# Redesigning a minibinder against a NifU domain protein

The target was the NIF system FeS cluster assembly NifU N-terminal domain-containing protein from bacteria.

Target sequence: MRSPKHFGRMNNPTSAVCIKGPCGDEMEFYLVINDGIIEEVKFYTDGCISTIACGEVAARLAQGKSINEVLDISPGKVKQILKELPQTHSHCSILAVCTLHRAVADFLLKNKF

Starting binder: NEEEEEEEEELELRESPLRMFRKFLKRLLPIRKARKSEGTKKAIRKLIKDIREFIKKYSDVMSPEDKRAFYEIIEALEN

Computed backbone of the complex, before any changes:
């Protein structure tokens, strides 16, 4: 697996969330959103290499996409991509996509309707 | 084939609250972009109703965190 380009925390994001998965792993997602487009994505996790890989794939899928496109990203898609990499924990893809979608929710819900 | 079908079914069952969360969020997108109108207000009321019905129907298989996420959507829409 390549070095994760999206691993790390972000200062002054448009949205940020931290989600604890059922296994105890935590994942954070940070988004910069302009005009409905995801311009920057960062994630951080205290999980294992598989959790980092899932977060990176979710971030790469989200980079440059519209909010609508990001909401179509599924744990199955992340898992499918990682079939080319060592992967032993399917719950990691669920955590990554859940956290990503919660970050989108943070943006949508804190702005006025 | 059969192994793939079993894996997809198991993933869908484990993802039910996540799938519905995604679907409700997608319904927010046109509401967020829409000019304030009676049609937009009607869509908001319908979305709130649908979220509440989902929580009521599936409460026993939702974690407290899942329920909180759905209630956050309702609270934002009611403001």
């Amino acid at each position: 697996m390549r070095s994760p380009k999206h691993f790390g925390r972000m200062n002054n994001p448009t949205s940020a969330v931290c989600i604890k998965g059922p296994c105890g792993d935590e994942m954070e997602f940070y988004l910069v959103i302009n005009d409905g487009i995801i311009e920057e994505v960062k994630f951080y996790t205290d999980g294992c290499i598989s959790t980092i890989a899932c977060g990176e794939v979710a971030a790469r899928l989200a980079q440059g996409k519209s909010i609508n496109e990001v909401l179509d990203i599924s744990p199955g898609k992340v898992k499918q991509i990682l079939k080319e990499l060592p992967q032993t924990h399917s719950h990691c893809s669920i955590l990554a996509v859940c956290t990503l979608h919660r970050a989108v929710a943070d943006f949508l819900l804190k702005n006025k309707f | 084939n059969e192994e793939e079908e079993e894996e997809e079914e198991e993933l869908e069952l484990r993802e039910s609250p996540l799938r519905m969360f995604r679907k409700f969020l997608k319904r927010l997108l046109p509401i967020r972009k829409a000019r304030k109108s009676e049609g937009t207000k009607k869509a908001i009321r319908k979305l709130i109703k649908d979220i509440r019905e989902f929580i009521k129907k599936y409460s026993d298989v939702m974690s407290p965190e899942d329920k909180r996420a759905f209630y956050e959507i309702i609270e934002a829409l009611e403001n």

No experiment stands behind these structures or binding outcomes; all are computed predictions.

## Round 1: Tyrosine in place of Leu29

Swapped into the starting binder, tyrosine in place of Leu29 left predicted binding about the same. From the binder's second helix, the ring rested against target Ile67, Asn68 and Leu108, just as leucine had, so this patch apparently had room for either. Elsewhere, binder Arg22 lost its salt bridge to target Asp72. The starting design remained the incumbent, the best so far and the basis for the next swap.

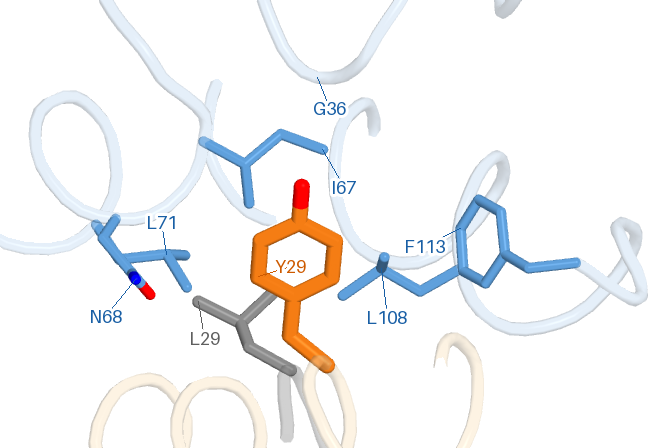
Tyrosine (orange) in place of binder Leu29 (gray), with target residues including Ile67, Asn68 and Leu108 in blue. Only one of the repeated predictions is pictured each time, with dashes for its possible hydrogen bonds; the text goes by what most predictions agree on, which may be fewer bonds.

## Round 2: Asparagine in place of Leu29

With asparagine in place of Leu29, binding was expected to weaken sharply, and the swap was dropped. No reliable pose emerged to show new contacts. Since leucine and tyrosine both served here, a small polar amide was probably a poor cover for the nonpolar target residues Ile67 and Leu108.

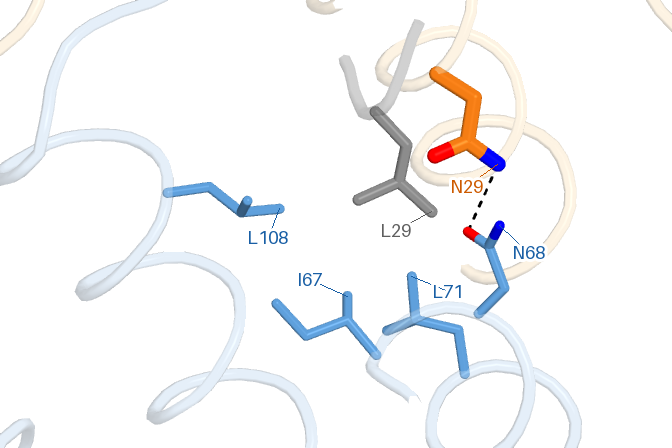
Asparagine in place of binder Leu29, with target Ile67, Asn68, Leu71 and Leu108.

## Round 3: Leucine in place of Ala76

Modelling leucine in place of Ala76 suggested far poorer binding, so alanine stayed. On the binder's fourth helix, its methyl group had nestled against target Leu109 and Phe113. The variant could not be placed with confidence. Leucine's branched shape may have fitted badly, even among hydrophobic neighbours.

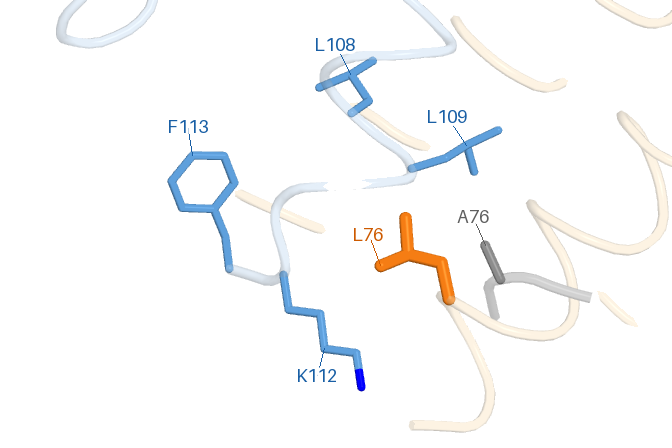
Leucine in place of binder Ala76, with target Leu108, Leu109, Lys112 and Phe113.

## Round 4: Swaps at Glu15, Phe21, Glu72 and Ala76

This mutant carried leucine in place of Glu15, tyrosine in place of Phe21, aspartate in place of Glu72 and phenylalanine in place of Ala76; predicted binding was enhanced, and it became the incumbent.

On the binder's first helix, Leu15 kept glutamate's contact with target Ile94 and added Pro22 and His91. Binder Tyr21 lay against target Arg102 and Ala105 as phenylalanine had, while binder position 72 still only grazed target Leu109. Binder Phe76 met target Leu109 and Lys112, where alanine had met Leu109 and Phe113. The added nonpolar surface may have helped, but the binder also shifted on the target, and no single swap could be credited.

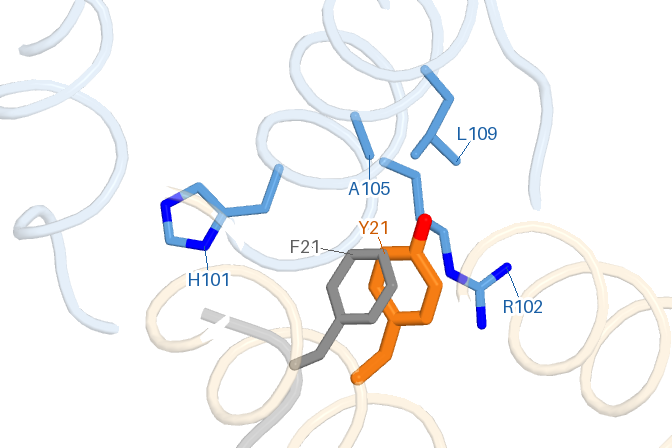
Tyrosine in place of binder Phe21, with target His101, Arg102, Ala105 and Leu109.

## Round 5: Isoleucine in place of Arg32

The binder was given isoleucine in place of Arg32. Its modelled grip tightened, and the swap was kept.

From the second helix, arginine had hydrogen-bonded to the target backbone at Leu108 and Asn111 and leaned on Leu108 and Phe113. Isoleucine gave up those bonds but preserved the packing, suggesting that a compact hydrocarbon suited this spot better than a flexible, charged chain. Nearby, binder Leu29 gained contact with target Asn68 and Leu108, and binder Lys33 hydrogen-bonded to that same asparagine, although binder Lys26 lost its salt bridge to target Asp72.

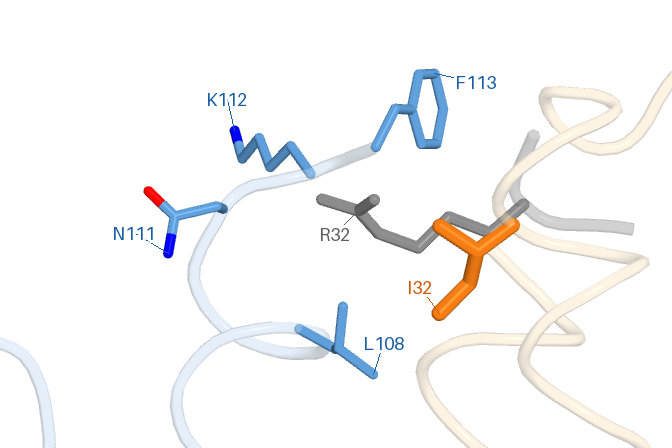
Isoleucine in place of binder Arg32, with target Leu108, Asn111, Lys112 and Phe113.

## Round 6: Glutamine in place of Glu65

Introduced into the incumbent, glutamine in place of Glu65 boosted predicted binding and was carried forward.

This fourth-helix glutamate had no stable partner in the incumbent. Glutamine hydrogen-bonded to the backbone of target strand residues Cys18 and Lys20 and lay against Ile19. An amide can both donate and accept hydrogen bonds, whereas a carboxylate only accepts, which plausibly explained the better match to exposed backbone. The salt bridge from binder Lys26 to target Asp72 also returned.

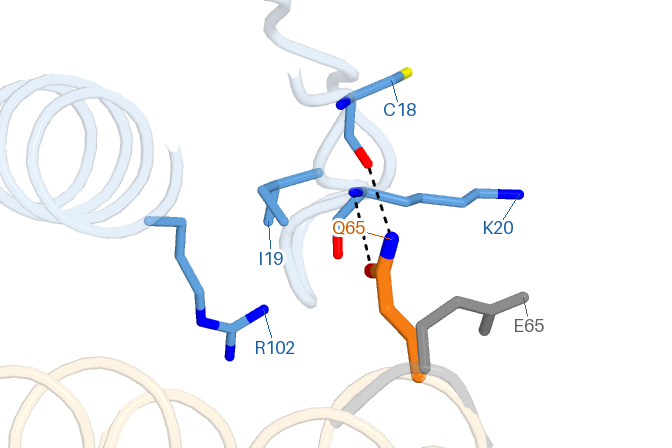
Glutamine in place of binder Glu65, with target Cys18, Ile19, Lys20 and Arg102.

## Round 7: Tyrosine in place of Leu11

When tyrosine was put in place of Leu11, binding was expected to weaken, so leucine stayed. From the first helix, leucine had touched target Pro22, Cys23 and His91, whereas tyrosine found no lasting contact. In this pose, the larger ring seemingly could not settle where leucine had.

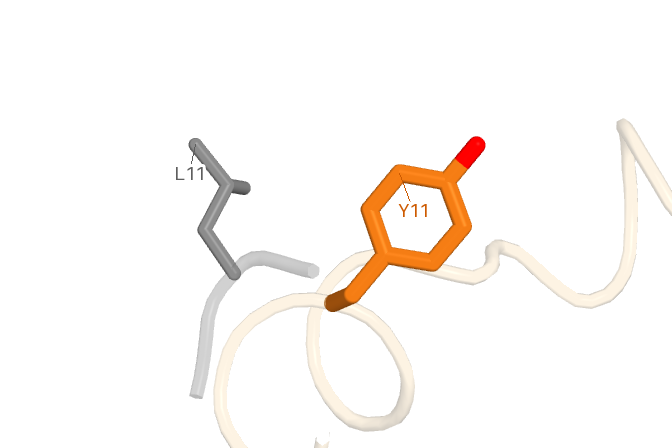
Tyrosine in place of binder Leu11, with the old binder overlaid on the new pose and no target residue near enough to draw.

## Round 8: Swaps at Arg14, Leu18, Arg35 and Phe76

Modelling asparagine in place of Arg14, isoleucine in place of Leu18, tyrosine in place of Arg35 and leucine in place of Phe76 suggested much poorer binding. None was kept.

Binder Arg14, Leu18 and Phe76 had touched target Pro22, Cys98 and Leu109, respectively, while the binder's loop residue Arg35 had no regular partner. The variant yielded no trustworthy pose. Round 3 made leucine at position 76 a suspect, but the other swaps could also have contributed.

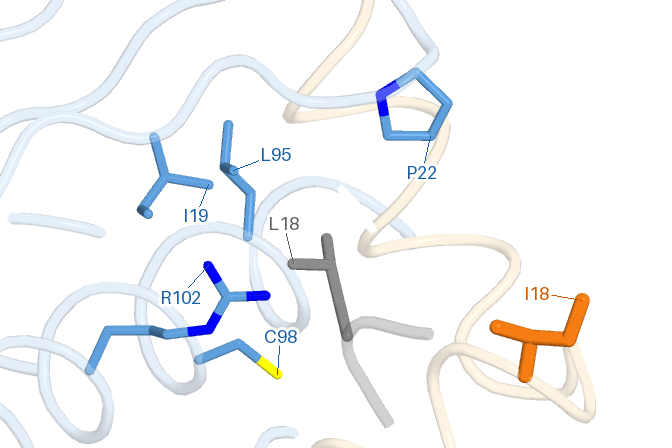
Isoleucine in place of binder Leu18, overlaid on the earlier design's pose, with target residues including Pro22, Leu95 and Cys98.

## Round 9: Methionine in place of Leu25

The mutant had methionine in place of Leu25; computed binding was greatly diminished, and the incumbent stood.

In the middle of the second helix, leucine had spanned target Leu71, His101 and Ala105. Methionine retained only Ala105. Binder Leu29 also lost target Ile67 and Leu108, and binder Gln65 lost its bond to target Lys20. Both side chains are hydrophobic, so leucine's shape probably mattered for seating the helix.

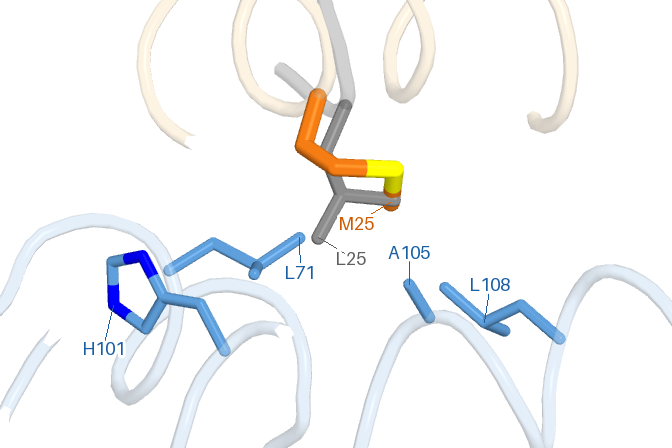
Methionine in place of binder Leu25, with target Leu71, His101, Ala105 and Leu108.

## Round 10: Swaps at Arg19, Leu29, Ser59 and Glu75

The binder received aspartate in place of Arg19, tyrosine in place of Leu29, arginine in place of Ser59 and arginine in place of Glu75. Its predicted grip tightened, making it the new incumbent.

Binder Asp19 lost arginine's contact with target Ile94, and binder Tyr29 kept target Ile67 and Leu108 but released Asn68 and Leu71. Binder positions 59 and 75 had no steady partners before or after. These local changes did not explain the gain, but the pose moved too. Binder Leu18 reached target Pro75 and Val97, and binder Arg22 regained its salt bridge to target Asp72, while the first helix lost contacts with target Pro22 and His91. This reseating may have helped, though its cause was not isolated.

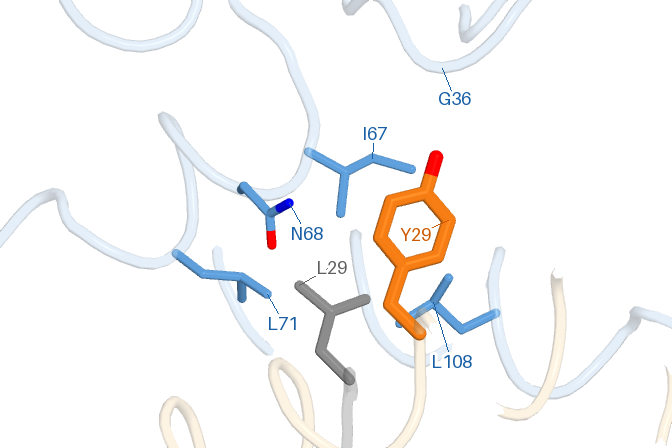
Tyrosine in place of binder Leu29, with target residues including Ile67, Asn68, Leu71 and Leu108.

## Round 11: Tyrosine in place of Leu11

Swapped into the new incumbent, tyrosine in place of Leu11 hardly altered predicted binding and was not kept. Leucine now had no stable contact to lose, which probably explained the difference from round 7. Tyrosine reached target Ser90 and Ile94 without evident benefit.

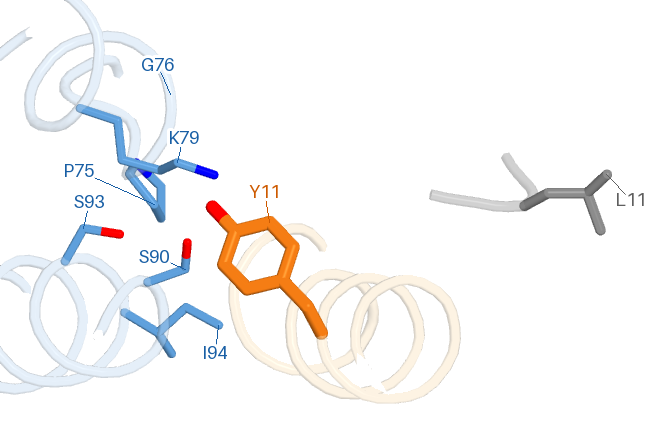
Tyrosine in place of binder Leu11, with the old binder overlaid on the new pose and target residues including Ser90 and Ile94.

## Round 12: Threonine in place of Leu18

With threonine in place of Leu18, binding was expected to weaken, and leucine was retained. Early in the second helix, leucine had covered target Pro75, Val97 and Cys98. Threonine reached only Cys98, and was likely too short and polar for this hydrophobic patch. Binder Ile32 also parted from target Phe113.

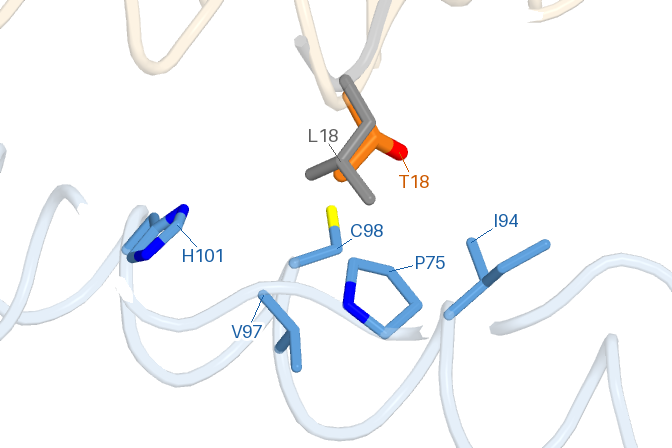
Threonine in place of binder Leu18, with target residues including Pro75, Val97 and Cys98.

## Round 13: Proline in place of Glu38

Modelling proline in place of Glu38 suggested essentially unchanged binding, so the incumbent stayed. Neither residue engaged the target. Proline often disrupts helices, but this position lay at the start of the third, where its ring is generally easier to accommodate.

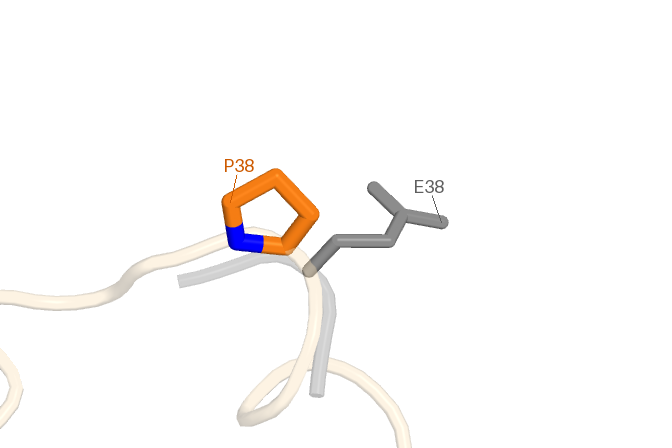
Proline in place of binder Glu38, with no target residue close enough to show.

## Round 14: Swaps at Arg14, Leu18, Lys36 and Ser63

This mutant combined glutamate in place of Arg14, alanine in place of Leu18, arginine in place of Lys36 and threonine in place of Ser63; predicted binding was diminished, and the set was discarded.

Binder Ala18, like threonine before it, kept target Cys98 but lost Pro75 and Val97. Binder Arg36 preserved lysine's packing against target Phe113 and added a hydrogen bond to its backbone, while binder Ile32 lost touch with that residue. Binder positions 14 and 63 remained unengaged. Given round 12, shortening Leu18 was the likeliest cause, though it was not isolated here.

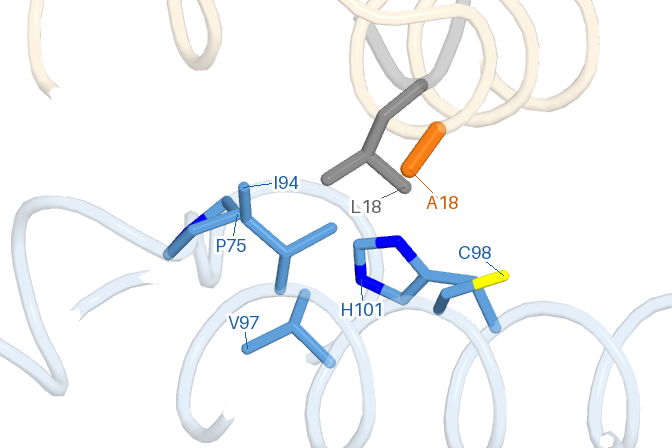
Alanine in place of binder Leu18, with target residues including Pro75, Val97 and Cys98.

## Round 15: Glutamine in place of Glu12

The binder was given glutamine in place of Glu12. Its computed grip stayed much as it was, and the swap was set aside. Neither side chain held the target from this first-helix position. Unlike in round 6, the new amide found no target backbone to pair with.

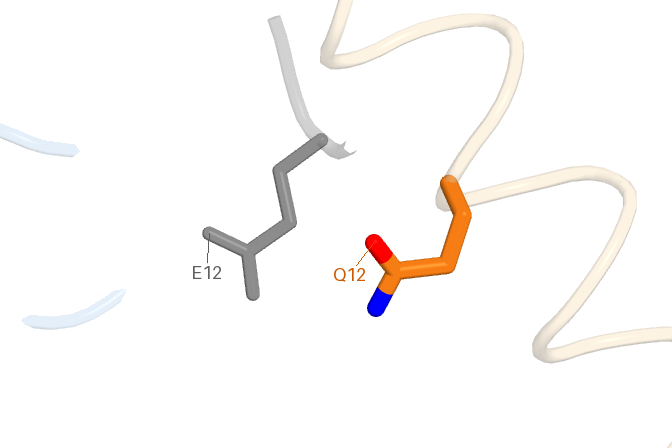
Glutamine in place of binder Glu12, with the old binder overlaid on the new pose and no target residue within drawing range.

## Round 16: Glycine in place of Pro64

Introduced into the incumbent, glycine in place of Pro64 made little difference to predicted binding and was not adopted. Neither residue made lasting target contact, and proline's rigidity at the start of the fourth helix seemed dispensable.

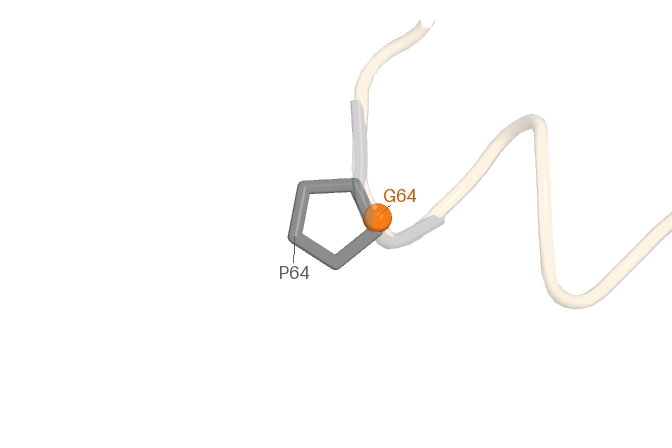
Glycine in place of binder Pro64, with no target residue near enough to appear.

## Round 17: Tyrosine in place of Phe76

When tyrosine was put in place of Phe76, binding was expected to persist about unchanged, and phenylalanine stayed. Both rings lay against target Leu109, Asn111 and Phe113, and tyrosine added a hydrogen bond to the backbone of Asn111. That bond may merely have replaced one with water, bringing little net gain.

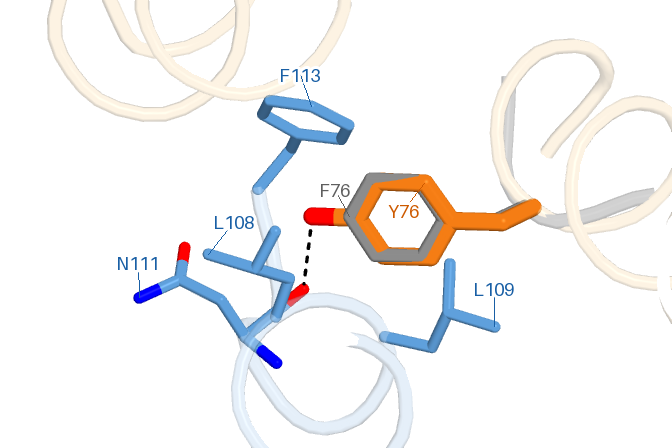
Tyrosine in place of binder Phe76, with target Leu108, Leu109, Asn111 and Phe113.

## Round 18: Swaps at Pro30, Lys36, Glu38 and Val61

Modelling alanine in place of Pro30, arginine in place of Lys36, proline in place of Glu38 and tyrosine in place of Val61 suggested roughly unchanged binding, and the incumbent held. Of these binder residues, only Lys36 had steadily touched the target, at Phe113, and arginine lost that contact. Binder Leu18 also lost target Val97 while binder Tyr29 gained target Asn68, changes that were apparently minor or offsetting.

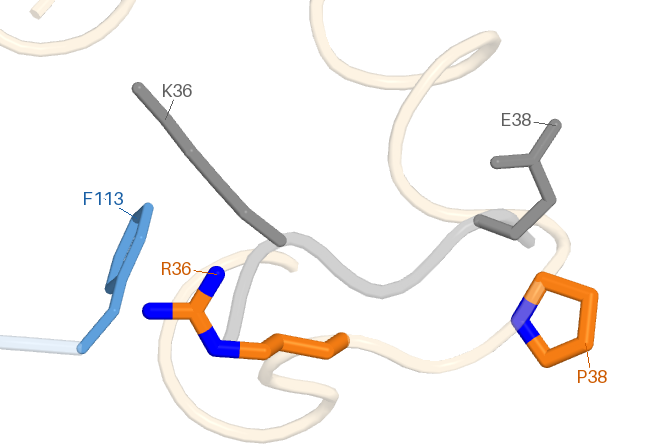
Arginine in place of binder Lys36 and proline in place of binder Glu38, with target Phe113.

## The final design

The best design was the incumbent from round 10, which carried the swaps of rounds 4, 5, 6 and 10. It had a confidently modelled interface and was predicted to bind far better than the starting binder.

Final binder: NEEEEEEEEELELRLSPLDMYRKFLKRLYPIIKARKSEGTKKAIRKLIKDIREFIKKYRDVMSPQDKRAFYDIIRFLEN

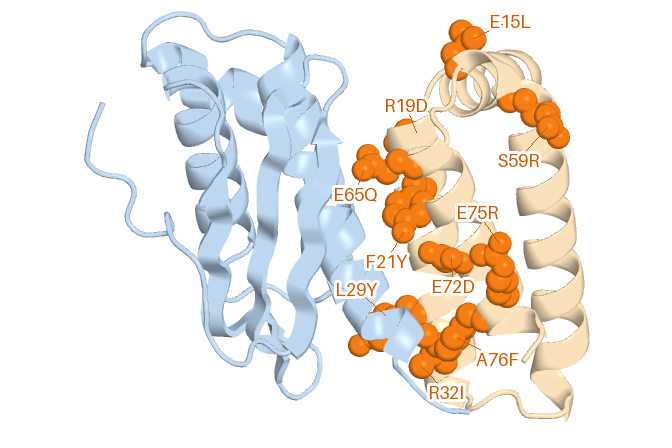
The final complex, with the target pale blue, the binder pale orange and the side chains that differ from the start as orange spheres.

## What this target wants from a binder

The predictions favored a hydrophobic stripe along the binder's second helix. Leucine suited position 18, over target Pro75, Val97 and Cys98, and position 25, against target Leu71, Ala105 and Leu108. Between them, an aromatic ring at 21 lay on target His101, Arg102 and Ala105. Position 29 took leucine or tyrosine beside target Ile67 and Leu108, and position 32 did better with isoleucine than arginine beside target Leu108 and Phe113.

On the fourth helix, the predictions favored glutamine at 65, facing the target's strand backbone, and accepted phenylalanine or tyrosine at 76. Salt bridges joined binder Arg22 and Lys26 to target Asp72, and binder Asp66 to target Arg102, although no swap tested those binder positions.

The swaps predicted to be worth avoiding were short side chains at 18, methionine at 25, asparagine at 29 and leucine at 76. Single swaps that stayed clear of the target changed little, whereas at the interface even one hydrophobic residue could not always stand in for another.